Refining a nanobody against Caerostris translation initiation factor IF-2

The surface this nanobody covered was mostly helical, with acidic side chains lying among hydrophobic ones. It belonged to translation initiation factor IF-2 from Caerostris, possibly a single domain of that protein. All structures and effects on binding described here were predicted by a model, and none was measured.

Target sequence: MSVSNIFKKRDLKTVAEELGLSIPASVTILELKDLIINSTVCKDDAEFVKEILATAVEERKQREELEKDEREKKFELEKKRLDNELELARIRAREIPSDLTETSNS

Starting nanobody: QVQLVESGGGSVQAGGSLRLSCAASGSVSSIKIMGWFRQAPGKEREGVAALRTDDGSTYYANSVKGRFTVSLDNAKNTVYLQMNSLKPEDTALYYCAAQRYSIRSVLVPRMYRYWGQGTQVTVSA

Backbone model:
């Protein structure tokens, strides 16, 4: 697992704000990394800064997992709704005389 | 290194008052923030009050505003928490904490490096 692949720009922004660093209005992820790495706190106590970053990442991932679970629940409910509609359509189709049924090919 | 020792806890009836003390020793000149935290049984540790040592700014959790006062005696390197109008829900183990860096989230426990062992406050109905 790569450390650079587990955190996002907003995680770094959270850390920089916590440390009281001045963040430019237009800032890149690389500039945020440099700002944090060159801070007095990071030079003196890099482990503390790593703990703050880990917390920001963990809280974000927990929020994203909750949102994913909610999307999956909504998808499964809609799938069940559509399955029920398809079954009702099959039942209605059996009640229609076959000479009313159309078939087309493309 | 910083060591923190709390005192002043005890039992009191609702409506009563207590004053907690936290004596700091060791590298006390490096301390930028002093904070008070509490933990009730089965709950997470939460921020109660904090004070910045450079300008004396104070911060309070909403649940204690107007009832609790944090103060610092620089000569004794001691921070105090005056707790008035105590309620049963204030019952908790109270901790003193310190941080060497001027962080923004002064009422968040994980932002603090040095901790005391805690002093029990019990408020009966």
């Amino acid at each position: 697992m790569s450390v650079s692949n587990i955190f996002k720009k907003r995680d770094l922004k959270t850390v920089a704000e916590e440390l009281g660093l001045s963040i430019p209005a237009s800032v890149t992820i690389l500039e945020l990394k440099d700002l944090i790495i060159n801070s007095t706190v990071c030079k003196d106590d890099a482990e503390f800064v790593k703990e703050i970053l880990a917390t920001a990442v963990e809280e974000r991932k927990q929020r994203e997992e909750l949102e994913k679970d909610e999307r999956e629940k909504k998808f499964e409910l809609e799938k069940k709704r559509l399955d029920n509609e398809l079954e009702l359509a099959r039942i209605r189709a059996r009640e229609i005389p076959s000479d009313l049924t159309e078939t087309s090919n493309s | 290194q910083v060591q923190l020792v709390e005192s002043g806890g005890g039992s009191v009836q609702a409506g009563g008052s207590l004053r907690l003390s936290c004596a700091a020793s060791g590298s006390v000149s490096s301390i930028k923030i002093m904070g008070w935290f509490r933990q009730a049984p089965g709950k997470e540790r939460e921020g109660v009050a904090a004070l910045r040592t450079d300008d004396g700014s104070t911060y309070y959790a909403n649940s204690v505003k107007g009832r609790f006062t944090v103060s610092l005696d620089n000569a004794k390197n001691t921070v105090y928490l005056q707790m008035n109008s105590l309620k049963p829900e204030d019952t908790a183990l109270y901790y003193c904490a310190a941080q060497r860096y001027s962080i923004r989230s002064v009422l968040v426990p994980r932002m603090y490096r040095y901790w005391g062992q805690g002093t029990q406050v019990t408020v009966s109905a």

Residues are numbered sequentially along each chain, without an antibody numbering scheme. Every mutation fell in the nanobody's third complementarity-determining loop, CDR3, which supplied the starting contacts. Each round was compared with the parent sequence, meaning the best design up to that point.

Round 1 tested I103F, which was level with the parent sequence by the score. Isoleucine had rested against target F48, whereas the larger phenylalanine only grazed target E18, and nanobody R113 lost its salt bridge to target E51. These losses carried no evident cost, but I103 stayed.

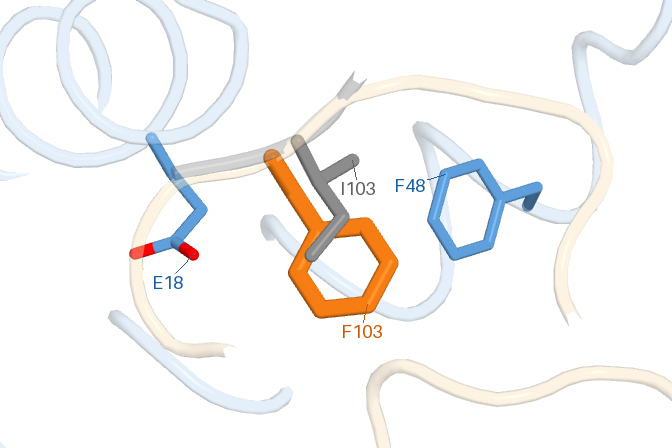
I103F near target E18 and F48, with the old side chain in gray, the new one in orange and target residues in blue. These views use one predicted model apiece and draw its polar contacts as dashes; some don't hold up in repeat predictions, and the text doesn't count them.

In round 2, M111L made little difference to the score. The flexible methionine had reached target E18, F48 and I52, while the shorter, branched leucine met only E18. The bridge from nanobody R113 to target E51 again disappeared, suggesting that it mattered little. M111 was retained.

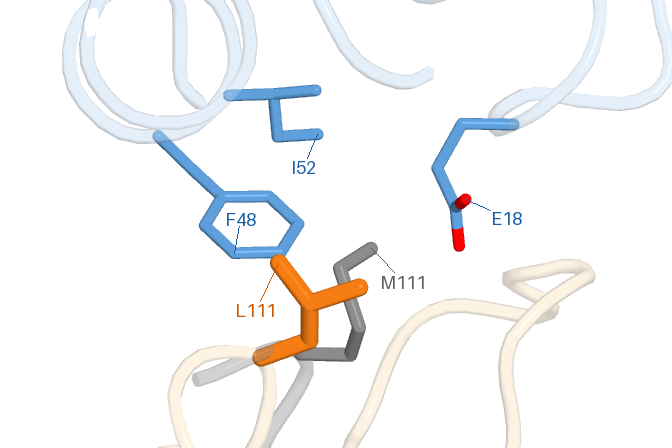
M111L with target E18, F48 and I52.

Round 3 introduced S105A, and the result was superior by the score. Serine had hydrogen bonded to target E18. Alanine, lacking the hydroxyl, lay against that residue and made a backbone-to-backbone hydrogen bond with it. Nearby, nanobody R110 gained a salt bridge to E18, I103 moved from target F48 to L19, and R104 exchanged some of its E18 contacts for packing on target G20. Removing the hydroxyl may have let the loop settle more favorably around the glutamate. S105A joined the parent sequence.

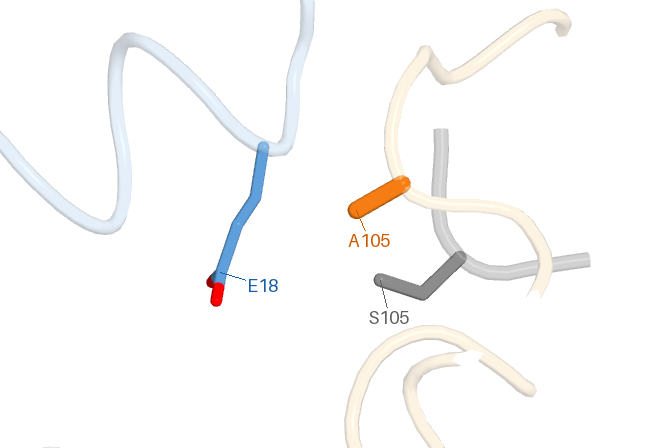
S105A beside target E18.

Y112L, in round 4, proved superior by the score. Tyrosine and leucine both merely brushed target F48, so the contacts did not explain the gain. A compact hydrophobic residue may have suited the loop's own shape. The mutation was carried forward.

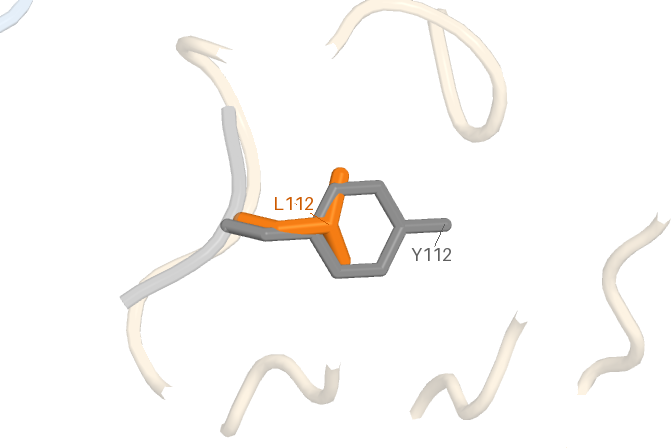
Y112L, with no target residue close enough to be drawn.

Round 5 combined R110Y+M111N+L112F and was far inferior by the score. In the parent sequence, R110 formed salt bridges with target E18 and E59, M111 packed against target E18, L19 and I52, and L112 skimmed target F48. The model could not place the variant reliably. Losing both a positive charge and a hydrophobic side chain was a plausible cause, but no single mutation could be blamed, and all three were dropped.

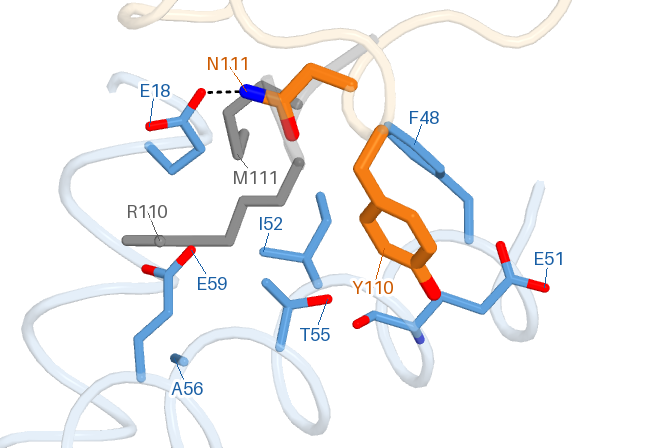
R110Y and M111N with target E18, F48, E51, I52, T55, A56 and E59.

With R113K in round 6, the score was essentially unchanged. Lysine reproduced arginine's salt bridge to target D45 and its packing against target F48. Both residues carry a positive charge on a long aliphatic stem, which suits an acid beside an aromatic ring. The parent sequence kept R113.

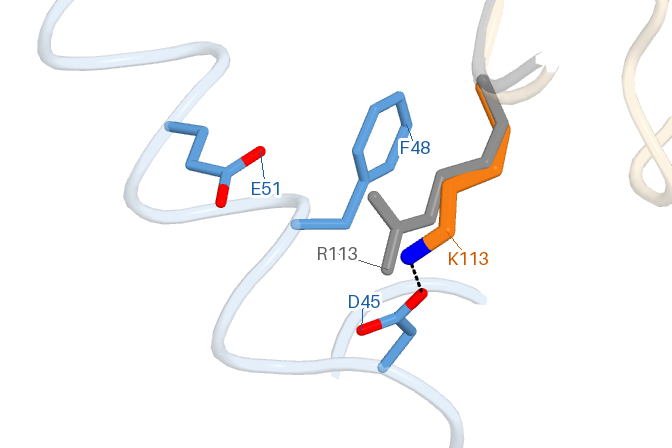
R113K with target D45, F48 and E51.

Round 7 tried S102P, which roughly tied with the parent sequence by the score. Neither residue had more than glancing contact with target L19. The loop apparently tolerated proline's restricted backbone without benefiting from it, and serine remained.

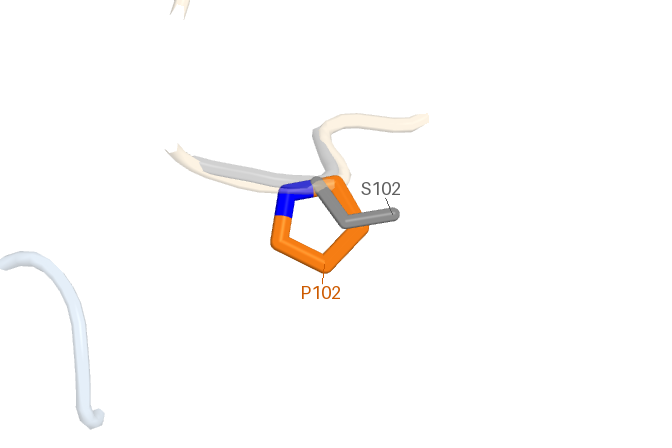
S102P, with no target residue near enough to appear.

The round 8 mutation, I103G, was far inferior by the score. Isoleucine had packed against target L19, while glycine scarcely reached L19 or E18. Removing the side chain probably uncovered a hydrophobic spot and may also have loosened the loop. I103 was kept.

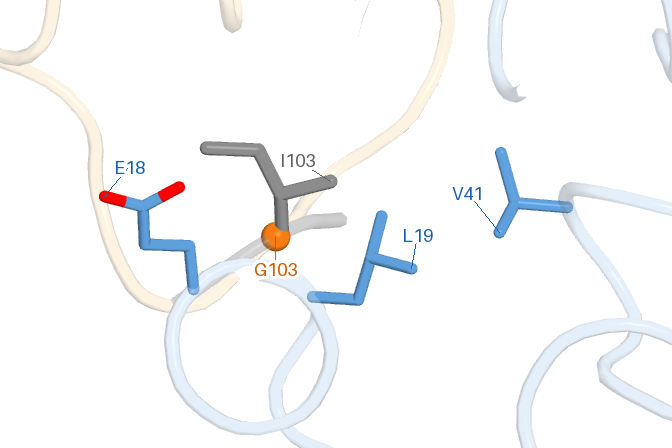
I103G with target E18, L19 and V41.

In round 9, A105V came out inferior by the score. Valine preserved alanine's backbone hydrogen bond and packing with target E18, but nanobody I103 lost its contact with target L19. The two extra methyl groups may have nudged the neighboring part of the loop away, so alanine stayed.

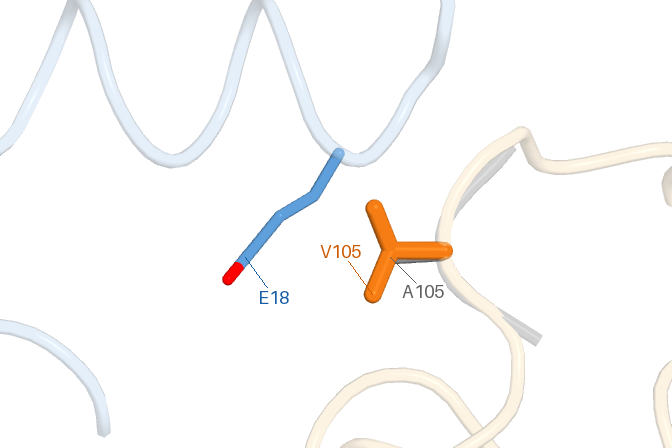
A105V beside target E18.

Round 10 made R110I, a mutation far inferior by the score. Arginine had bridged target E18 and E59 while lying along T55 and A56. The uncharged isoleucine packed only on target I52. Other contacts shifted too: nanobody Y101 left target D44, R104 moved from target G20 to E18, and A105 traded its backbone-to-backbone bond with E18 for a different hydrogen bond. Arginine, which seemed to hold the loop in place between two acids, was retained.

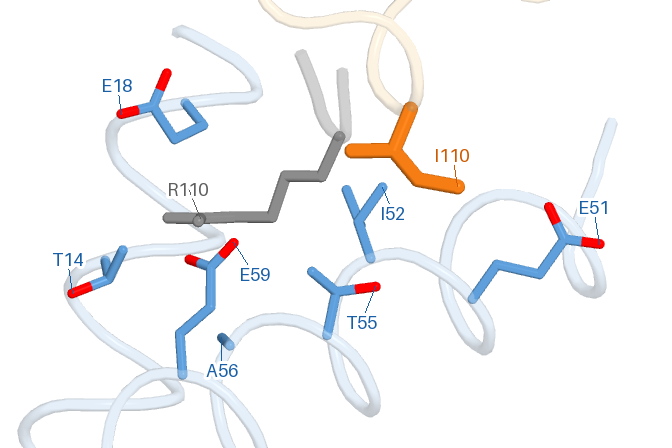
R110I with target T14, E18, E51, I52, T55, A56 and E59.

Round 11 combined Y101H+I103T+R113K and was superior by the score. Tyrosine at 101 had packed against target V41 and D44. Histidine kept those contacts, reached target T40 and added a hydrogen bond to D44, a natural partner for its polar ring. Threonine at 103 still met target L19, and lysine at 113 still engaged target D45 and F48. R113K alone had been neutral, which pointed toward the other two mutations, but neither was isolated here. All three entered the parent sequence.

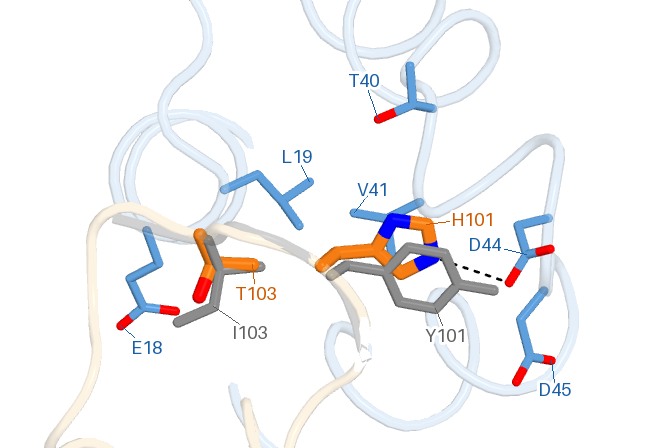
Y101H and I103T with target E18, L19, T40, V41, D44 and D45.

By the score, R110W in round 12 was far inferior. Tryptophan packed against target I52, T55 and E59 and hydrogen bonded to E59, but both of arginine's salt bridges were gone. As with isoleucine, packing apparently could not replace a positive charge between target E18 and E59. R110 stayed.

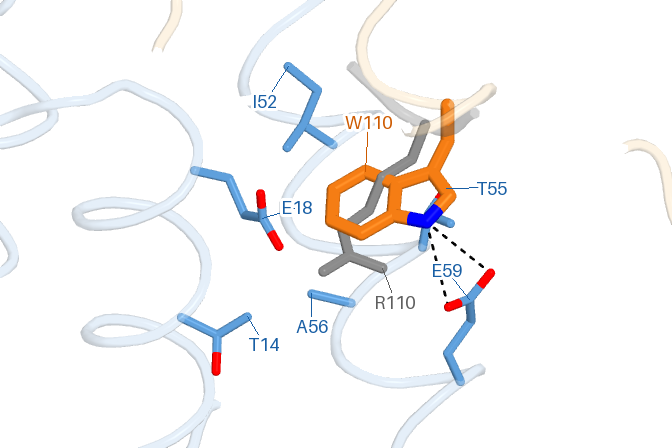
R110W with target T14, E18, I52, T55, A56 and E59.

Round 13 tested H101Y+T103Y+V108T, which ranked far inferior by the score. Tyrosine at 101 kept the hydrogen bond to target D44 but exchanged target T40 for D45. Position 103 still packed on target L19, and 108 remained at the fringe of target E18. Nanobody Q99 even gained packing on target F48, and R100 a salt bridge to target D45. These contacts did not account for the decline, nor could it be assigned to one mutation. The set was discarded.

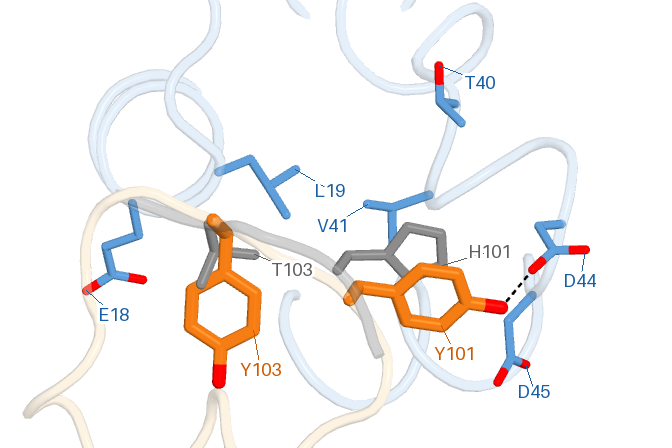
H101Y and T103Y with target E18, L19, T40, V41, D44 and D45.

In round 14, T103V was inferior by the score. The two side chains have nearly the same shape, and both packed against target L19, so the contacts offered no explanation. Threonine's hydroxyl may have better suited a partly exposed position or the loop's conformation. T103 was retained.

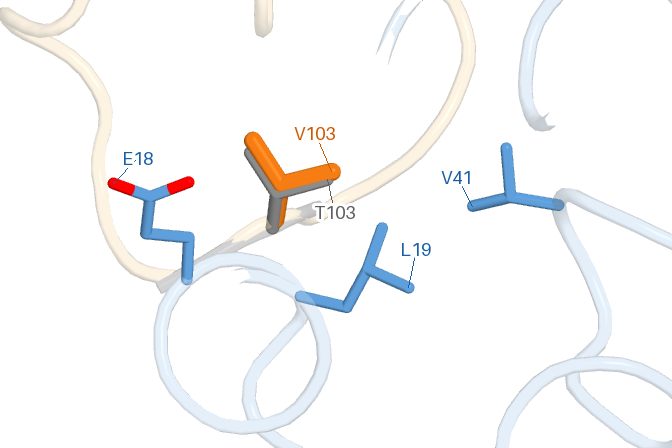
T103V with target E18, L19 and V41.

Q99M+R100K+A105L, in round 15, gave a design far inferior by the score. In the parent sequence, Q99 had grazed target F48, R100 had formed a salt bridge with target D44, and A105 had sat against target E18. The variant had no dependable placement. Crowding by leucine would agree with the earlier valine result, although the other two mutations could have contributed. None was kept.

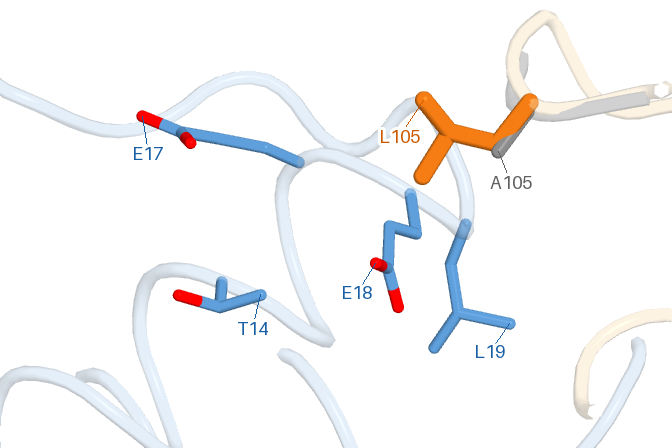
A105L laid onto the parent sequence's pose, with target T14, E17, E18 and L19.

Round 16 tested L112D, and it was far inferior by the score. Leucine had made only faint contact with target F48, yet with aspartate the model found no convincing arrangement of the complex. A negative charge may have been unwelcome near this acidic surface, or the loop may have needed a hydrophobic residue for its own structure. L112 remained.

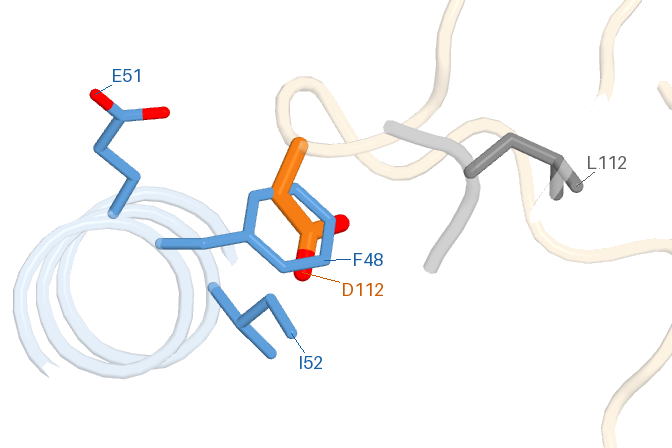
L112D laid onto the parent sequence's pose, with target F48, E51 and I52.

The best design overall came from round 11 and carried Y101H+I103T+S105A+Y112L+R113K. It was far superior to the starting nanobody by the score, and its interface was predicted with confidence.

Final nanobody: QVQLVESGGGSVQAGGSLRLSCAASGSVSSIKIMGWFRQAPGKEREGVAALRTDDGSTYYANSVKGRFTVSLDNAKNTVYLQMNSLKPEDTALYYCAAQRHSTRAVLVPRMLKYWGQGTQVTVSA

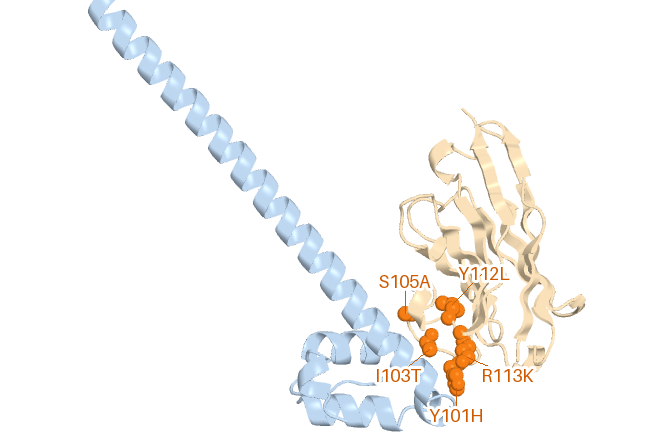
The whole final complex, with the target in pale blue, the nanobody in pale orange and the side chains that differ from the start as orange spheres.

For this target, the predictions favored a CDR3 that met the acids with positive charges and covered the hydrophobic residues between them. The clearest preference was for arginine at nanobody 110, bridging target E18 and E59. Either lysine or arginine served at 113 against target D45 and F48. Target D44 was met by R100 and H101, although neither was tested alone. Nanobody R104 and A105 held target E18 backbone to backbone, and alanine was preferred at 105 over serine or valine.

Against target L19, position 103 did best with a side chain present, and threonine was favored over valine. M111 covered target L19 and I52, though leucine was tolerated there in the starting design, and leucine was preferred at 112 despite its slight contact. The predictions argued against removing the charge at 110, enlarging 105, placing glycine at 103 or putting an acid at 112.